# Interface review of a minibinder for an HxlR family regulator

The target was a transcriptional regulator of the HxlR family from Actinomycetes, and the sequence used may represent just one domain of the protein.

Target sequence: MARTTGALPTFDPACPMSTFPIQVGGKWTGMIVLCLEAGPRRFGVLRHHLRPISAKVLAQTLLAMDRDGLVRRRPLAGTDDGGVEYELTPLGRTLLGVIEHVRAWSRDNLGELTRARDAFDEANAPWQGEARASAQEAAAH

The binder was a helical miniprotein of 81 residues.

Starting sequence: DLEEELYELFEKAIDYVKDKKENGVKLDEDDVDDILYAVIRYFFMKNDDDGEYFDDFFNDAEFDDELDAFIKALKEIIKEQ

Co-folded model of the target and the binder:
Amino acid sequence: MARTTGALPTFDPACPMSTFPIQVGGKWTGMIVLCLEAGPRRFGVLRHHLRPISAKVLAQTLLAMDRDGLVRRRPLAGTDDGGVEYELTPLGRTLLGVIEHVRAWSRDNLGELTRARDAFDEANAPWQGEARASAQEAAAH
Amino acid sequence: DLEEELYELFEKAIDYVKDKKENGVKLDEDDVDDILYAVIRYFFMKNDDDGEYFDDFFNDAEFDDELDAFIKALKEIIKEQ
Repeated sequence: MARTTGALPTFDPACPMSTFPIQVGGKWTGMIVLCLEAGPRRFGVLRHHLRPISAKVLAQTLLAMDRDGLVRRRPLAGTDDGGVEYELTPLGRTLLGVIEHVRAWSRDNLGELTRARDAFDEANAPWQGEARASAQEAAAH
Repeated sequence: DLEEELYELFEKAIDYVKDKKENGVKLDEDDVDDILYAVIRYFFMKNDDDGEYFDDFFNDAEFDDELDAFIKALKEIIKEQ
């Protein structure tokens, strides 16, 4: 199938590739994969280790990863039927390589990324804008 | 509504913990985390919206406040042993 160079990419909602690569890479997905590299972990261990993640966000992310086949739940052997651990599936383990590529890219571009953030934060300092807006709002009242 | 549903799940979990305590089962903070996760997971699975699970049920801060109150209640029940 020929493609027109310079055209905008097509994101067909019916195509699986339009959905999965974008949605798999949530903010916390990579960090969870790293936490699970050495073995299974309980929810509480993950929650503590990934602070300041909320219990809501961690549960949401684990559920999405479970649905996508990246992690699986394992019942804890012991006294509590409700206890589980999460572990990487073989598919989920392949994300370790992807994460290393992203980390390498970030490392290689750190200076430029930092300068860009600093320039943005200086130009858009919200406390300066908020202070001026607050003073104008108070004067109006 | 979703907030009432969540509250009912919290009450069921609290009743579960009280029952275990009355029957001499010792629960610790790891068990609280397991119960917390079970409640949250059940709530989101039941209210699944095409695998999105998430963003429109509550304001994140309000949901976190409800969870913190729930966690505190469970920990107090366990501590009273």

The site covered the target's helical stretches from Phe43 to Arg47 and from Ala55 to Asp66, along with strand residues Arg73, Val84 and Tyr86 and loop residues Arg42, Ser54, Asp81 and Gly83. All structures and outcomes here were computed from models of the interface, and none was measured. Each trial was compared with its parent, the best design up to that point.

## Helix 2 and the surface around target Phe43

Trial 1 made the substitution D30L in binder helix 2. The starting design could not be placed reliably on the target, so Asp30 had no contacts to assign. After D30L, the binder showed a predicted gain in affinity, and the variant became the parent. Leu30 rested against target Gly44 and Val45. Glycine leaves room for a close approach and valine offers a nonpolar surface, which probably suited leucine better than a carboxylate.

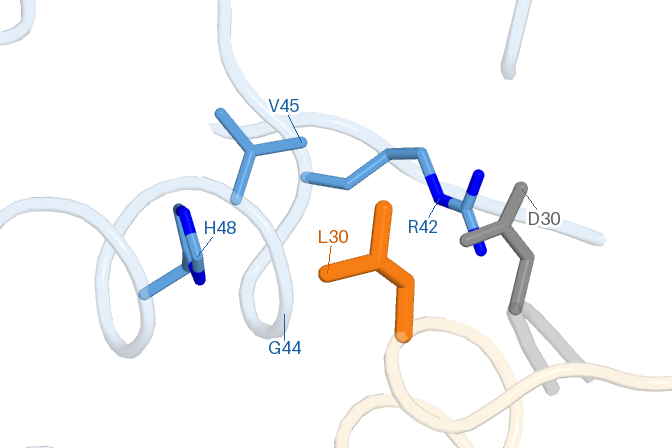
D30L beside target Arg42, Gly44, Val45 and His48, with the old side chain in gray, the new one in orange and target residues in blue. These views use one predicted model apiece and draw its polar contacts as dashes; some don't hold up in repeat predictions, and the text doesn't count them.

Trial 2 introduced D34S. Binder Asp34 had lain against target Arg42, forming a salt bridge with it and hydrogen bonds to the backbone of target Phe43 and Gly44. Computationally, the variant bound far less favorably than the parent and was dropped. It had no dependable pose. Serine is shorter and uncharged, so it presumably could not replace that polar network.

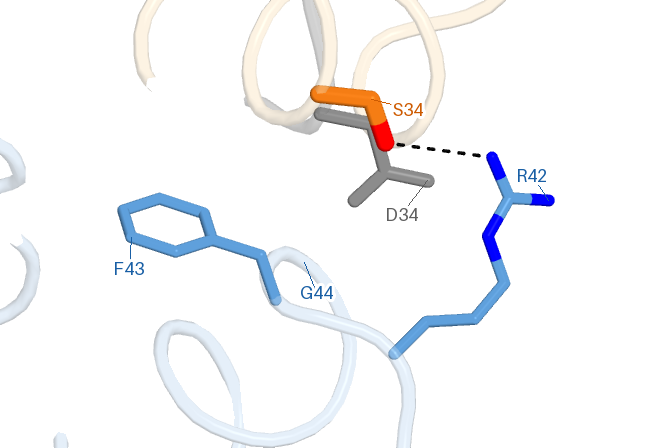
D34S with target Arg42, Phe43 and Gly44.

Trial 3 tested Y37N. Binder Tyr37 had spread across target Phe43, Ala59, Leu62, Leu63 and Tyr86, and hydrogen-bonded to Tyr86. Predicted binding went up, and Y37N was carried forward. Asn37 kept only the Phe43 contact and the hydrogen bond, but binder Ile40, Phe44 and Met45 now reached target Ala55, Gln60 and Leu63, respectively. Binder Asp33 lost packing against target Phe43 and Arg47, as did Asp34 against target Arg42. The smaller side chain may have let the helix settle differently while preserving a useful polar link.

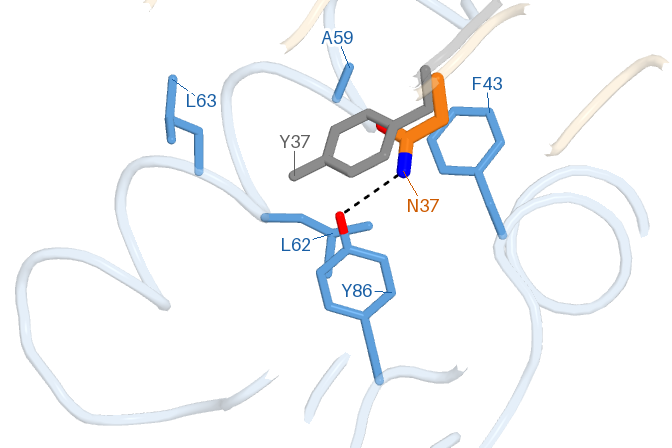
Y37N among target Phe43, Ala59, Leu62, Leu63 and Tyr86.

## The periphery of helices 1 and 3

Trial 4 placed N23K in binder helix 1, where Asn23 had no persistent contact with the target. After the substitution, modelled affinity was level with that of the parent, which was retained. Lys23 found no partner either, and the loss of contact between binder Leu36 and target Ala55 had no evident cost.

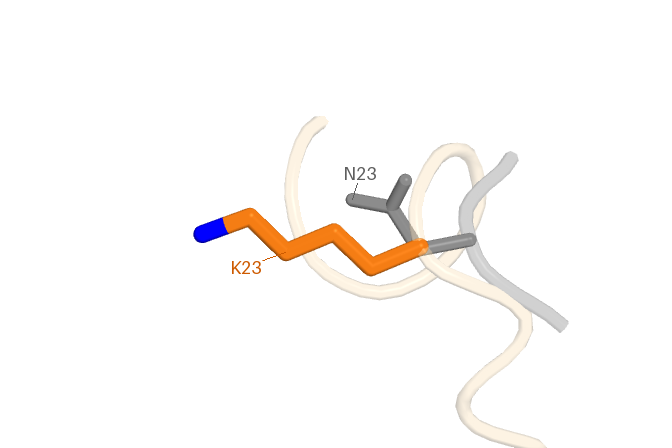
N23K, with no target residue near enough to draw.

Trial 5 reversed a charge in binder helix 3 with D55K. Asp55 had not engaged the target. Computationally, the variant bound comparably to the parent and was not kept. Lys55 also stayed clear of the target, which likely explained why the charge mattered so little.

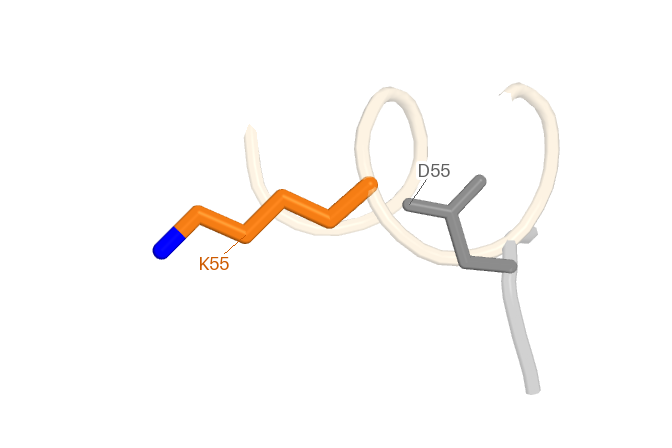
D55K, with the old binder laid onto the new pose and no target residue within drawing range.

## The central face of helix 2

Trial 6 combined I35V, N37G and R41F. Binder Ile35 had no steady partner, while Asn37 touched target Phe43 and hydrogen-bonded to Tyr86. Binder Arg41 lay against target Leu63 and the like-charged Arg73, and formed a salt bridge with target Asp66. Predicted binding fell steeply, and the set was discarded. Val35 made no contact, Gly37 only grazed target Phe43 and Ala59, and Phe41 met target Leu62, Leu63, Arg73 and Tyr86. Binder Asp34 regained packing with target Arg42 and its hydrogen bond to the Gly44 backbone. Losing the polar links at 37 and 41, or placing glycine in a helix, could have been responsible, but the effects were not separated.

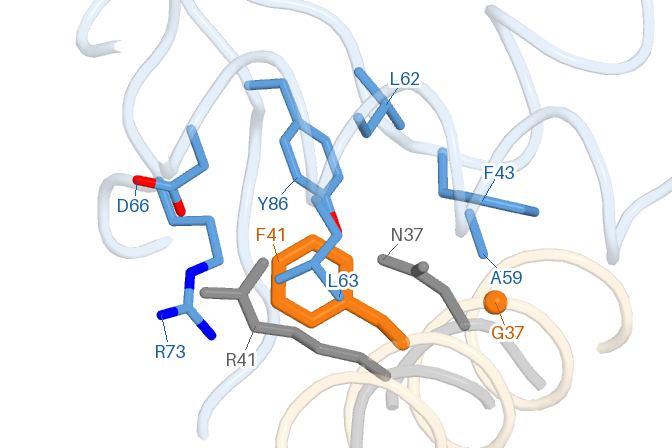
R41F and N37G near target Phe43, Ala59, Leu62, Leu63, Asp66, Arg73 and Tyr86.

Trial 7 lengthened an acid with D34E. In this parent, binder Asp34 formed a salt bridge with target Arg42. After D34E, the binder showed a large loss in predicted affinity, and Asp34 stayed. The variant could not be docked with confidence. Since glutamate kept the charge, the position appeared to depend on where the carboxylate sat as well.

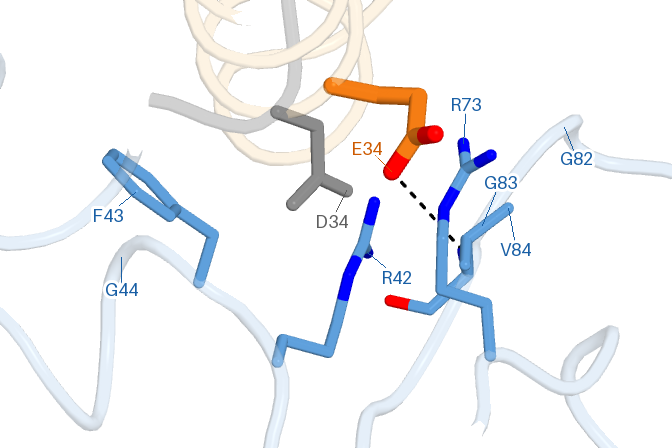
D34E near target Arg42, Phe43, Gly44, Arg73 and the Gly82 to Val84 segment.

Trial 8 introduced L36F, replacing a binder leucine that touched target Ala55. Computationally, the variant bound less favorably than the parent and was set aside. Phe36 reached both Ala55 and Lys56 on the target, and binder Asp33, Phe44 and Phe58 gained contacts with target Phe43, Leu63 and Gln60, respectively. However, binder Ile40 lost target Ala55, and binder Phe63 lost target Lys56. The ring may have displaced neighbors that already fitted well.

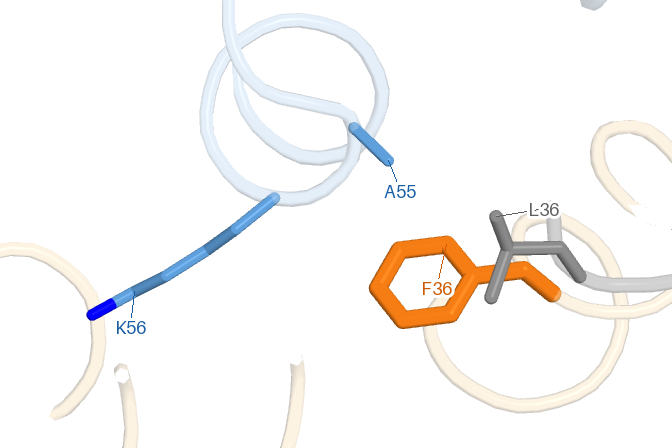
L36F beside target Ala55 and Lys56.

Trial 9 made D34Y, again at the binder aspartate paired with target Arg42. Predicted binding went sharply down, and the parent stood. No reliable pose emerged. With serine, glutamate and tyrosine all faring alike, the simplest inference was that this spot needed both the charge and the short reach of aspartate.

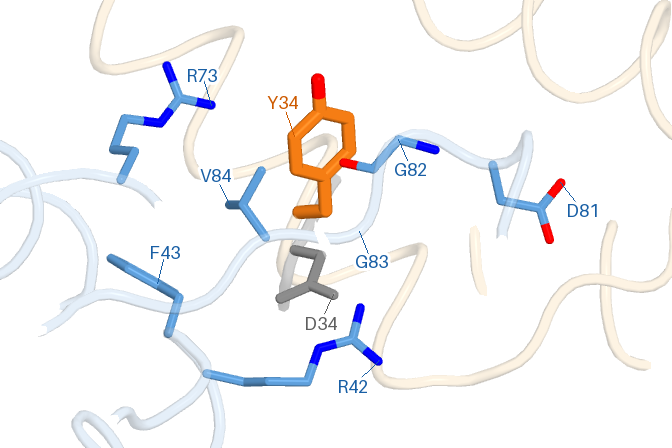
D34Y near target Arg42, Phe43, Arg73 and the Asp81 to Val84 segment.

Trial 10 joined D34S, I40M and R41Q. Binder Asp34 and Arg41 had formed salt bridges with target Arg42 and Asp66, with Arg41 also lying against target Leu63 and Arg73. Binder Ile40 had covered target Ala55 and Ala59. After these substitutions, expected affinity was far below the parent's, and none was kept. The complex had no trustworthy pose. D34S alone had done the same in an earlier parent, so little could be learned about the other two.

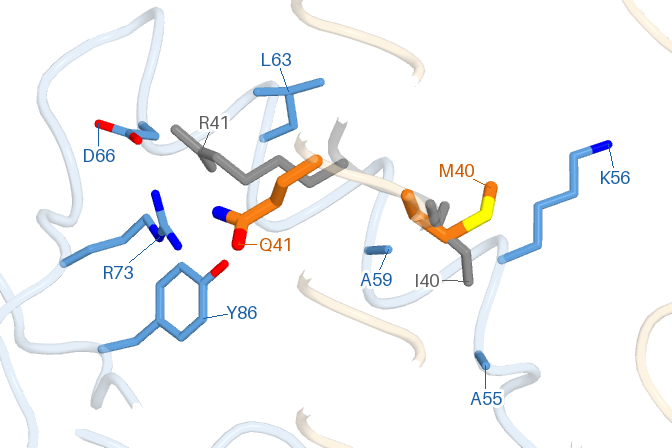
R41Q and I40M, with the variant laid onto the earlier design's pose, near target Ala55, Lys56, Ala59, Leu63, Asp66, Arg73 and Tyr86.

## Around target Arg47

Trial 11 made I71L in binder helix 4, where Ile71 had no lasting target contact. Computationally, the variant bound more favorably than the parent and replaced it. Leu71 only brushed target Arg47, but binder Phe44 gained target Leu63, and binder Phe58 gained target Lys56 and Gln60. The benefit was probably indirect, perhaps through a change in how the binder's helices fitted together.

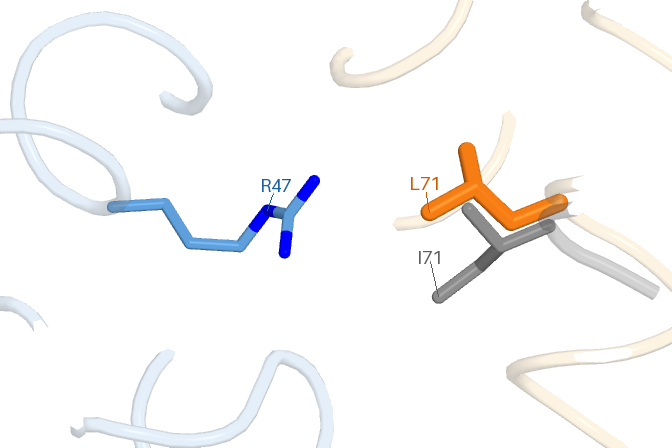
I71L near target Arg47.

Trial 12 combined E22K, D33E and D48A. Binder Glu22 and Asp48 had no steady partners, while Asp33 touched target Gly44 and formed a salt bridge with target Arg47. Predicted binding rose, and all three were carried forward. Glu33 made the same contacts as the aspartate, and Lys22 and Ala48 made none, so the contacts did not explain the gain. Better helix formation or a less negative binder was plausible, but no single substitution could be credited.

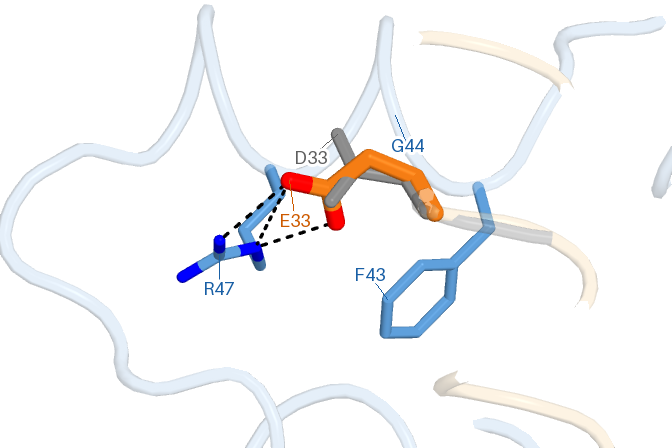
D33E with target Phe43, Gly44 and Arg47.

## The target helix from Ala55 to Asp66 and its neighbors

Trial 13 tested L67I in binder helix 4, where Leu67 lay against target Lys56. After L67I, the binder showed a predicted loss in affinity, so leucine remained. Ile67 still touched Lys56, and the backbones of binder Asp60 and Glu62 gained hydrogen bonds to it. Binder Phe63 lost its contact with that lysine, however, and binder Tyr16 lost its hydrogen bond to the backbone of target Asp81. Isoleucine branches close to the backbone, which may have shifted the local packing.

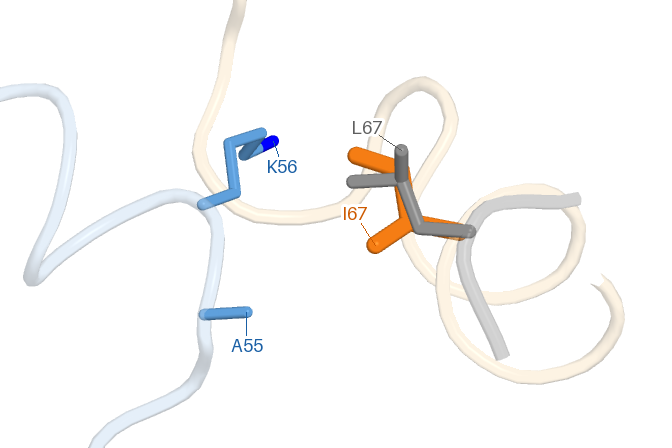
L67I beside target Ala55 and Lys56.

Trial 14 brought together D19E, F63M and A73E. Of the original binder residues, only Phe63 touched the target, at Lys56. Computationally, the variant bound about as well as the parent and was not adopted. Met63 kept that contact, while Glu19 and Glu73 had no steady partners. Methionine apparently could stand in for the ring against the lysine's hydrocarbon chain.

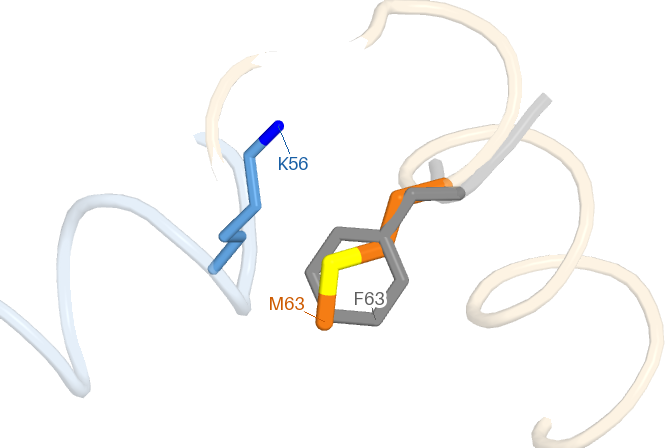
F63M beside target Lys56.

Trial 15 combined E8D, I40L and M45I. Binder Glu8 was out of contact, Ile40 covered target Ala55 and Ala59, and Met45 touched target Leu63. Predicted binding stayed put, and the parent was unchanged. Asp8 made no contact, Leu40 and Ile45 kept their predecessors' partners, and binder Tyr53 also reached target Leu63. These nonpolar patches seemed to accept side chains of similar size.

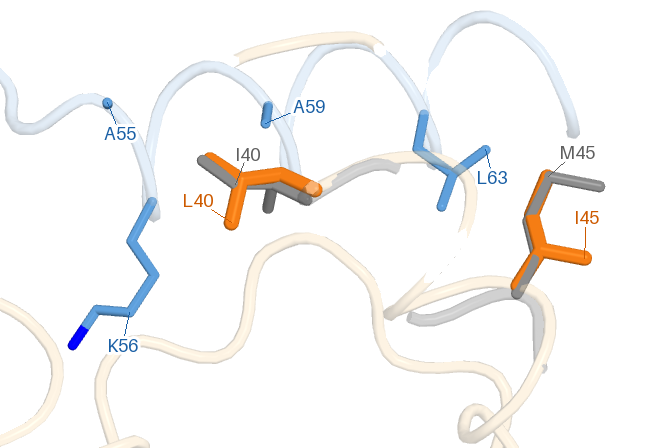
I40L and M45I against target Ala55, Lys56, Ala59 and Leu63.

Trial 16 made M45I, F58D and F63M. Binder Met45 had touched target Leu63, and binder Phe63 target Lys56. Binder Phe58 had lain against target Lys56 and Gln60, with a hydrogen bond from its own backbone to Lys56. After the substitutions, modelled affinity was lower than the parent's, and the set was dropped. Ile45 and Met63 kept their contacts, but Asp58 held none. Binder Ile40 and Phe44 picked up target Lys56, while Phe44 lost target Leu63 and binder Tyr16 lost its bond to target Asp81. F58D was the likeliest cause, since the other two had appeared in neutral sets, though it was never tested alone.

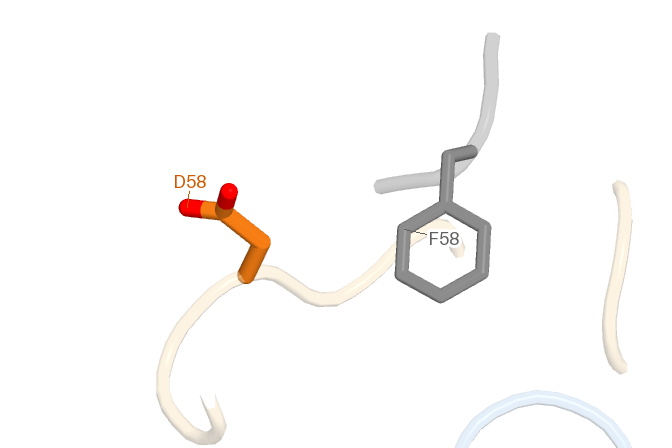
F58D, with the old binder laid onto the new pose and no target residue close enough to show.

Trial 17 combined K20D, R41K and F63I. Binder Lys20 and Arg41 had formed salt bridges with target Asp81 and Asp66, respectively. Arg41 also met target Leu63 and Arg73, and binder Phe63 met target Lys56. Computationally, the variant bound much less favorably than the parent and was discarded. Its placement was too uncertain to assign contacts. Asp20 might have repelled target Asp81, and lysine might not have reproduced arginine's geometry, but neither idea was isolated.

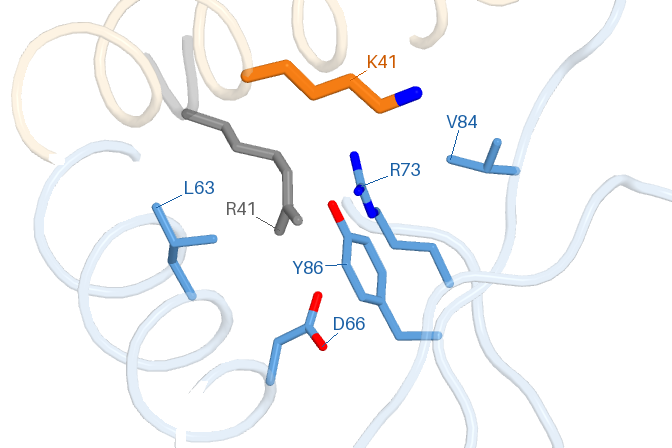
R41K near target Leu63, Asp66, Arg73, Val84 and Tyr86.

Trial 18 enlarged a ring with F58W. Binder Phe58 had contacted target Lys56 and Gln60 and hydrogen-bonded to Lys56 through its backbone. Predicted binding held about steady, and phenylalanine was retained. Trp58 preserved those interactions and added a hydrogen bond to Gln60. Target Lys56 gained contact with binder Ile40 but lost binder Leu67. Either aromatic residue seemed to serve, with no clear return on the extra bond.

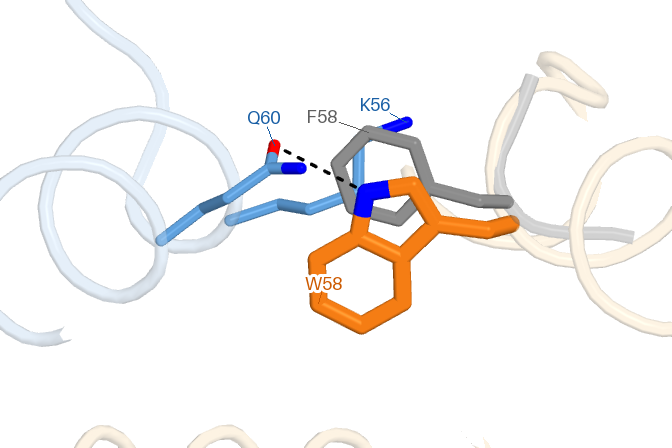
F58W against target Lys56 and Gln60.

## Beside target Phe43 and Tyr86

Trial 19 introduced N37F. Binder Asn37 had touched target Phe43 and hydrogen-bonded to target Tyr86. After N37F, the binder showed a loss in predicted affinity, and asparagine stayed. Phe37 met target Phe43, Ala59 and Tyr86 but could not make the hydrogen bond. Binder Arg41 lost its salt bridge with target Asp66, Leu30 lost target Arg42, and Phe44 lost target Gln60. Tyrosine had also trailed asparagine despite making the bond, which suggested that a bulky ring here hindered the seating of the helix.

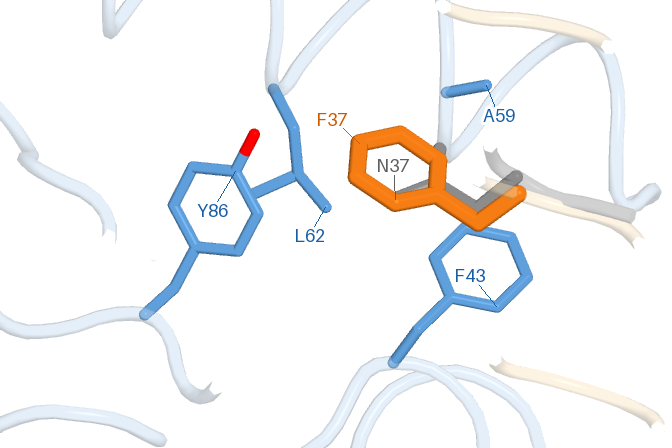
N37F among target Phe43, Ala59, Leu62 and Tyr86.

## The resulting design and the target's preferences

The best design overall came from trial 12 and carried E22K, D30L, D33E, Y37N, D48A and I71L. It was predicted to bind far better than the starting design, with a confidently modelled interface.

Final sequence: DLEEELYELFEKAIDYVKDKKKNGVKLDELDVEDILNAVIRYFFMKNADDGEYFDDFFNDAEFDDELDAFLKALKEIIKEQ

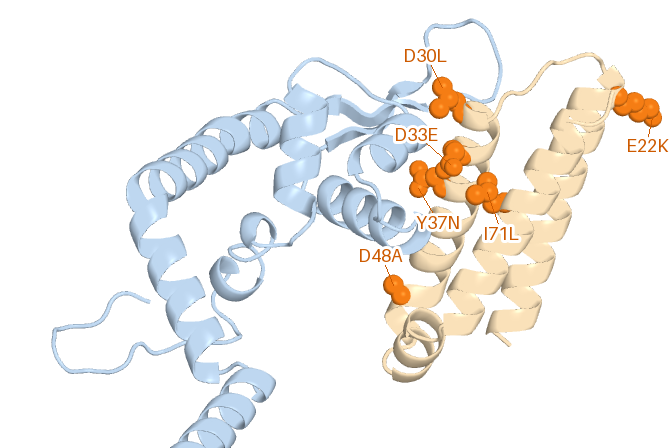
The whole final complex, with the target in pale blue, the binder in pale orange and the side chains that differ from the start as orange spheres.

The predictions favored an interface built on binder helix 2. The clearest preferences there were leucine at 30 over target Gly44 and Val45, aspartate at 34 paired with target Arg42, and a compact, polar asparagine at 37 bonded to target Tyr86. Binder Asp31 and Glu33 added salt bridges to target Arg42 and Arg47. Binder Arg41 and Lys20 paired with target Asp66 and Asp81 and looked worth preserving, although they were changed only in combinations. Binder Tyr16 also held the Asp81 backbone.

Along the target helix from Ala55 to Leu63, the models favored leucine at binder position 36 and medium-sized nonpolar side chains at 40 and 45, alongside Phe44. Target Lys56 was surrounded by an aromatic residue at binder position 58, phenylalanine or methionine at 63, leucine at 67 and a salt bridge from Asp64. Leucine was preferred to isoleucine at 71, probably for indirect reasons.

The predictions argued against replacing binder Asp34, even with glutamate, and against aromatic rings at 36 or 37 and isoleucine at 67. Less certainly, they disfavored glycine at 37 and aspartate at 20 or 58. Extra contact from one side chain did not help when it came at the expense of others.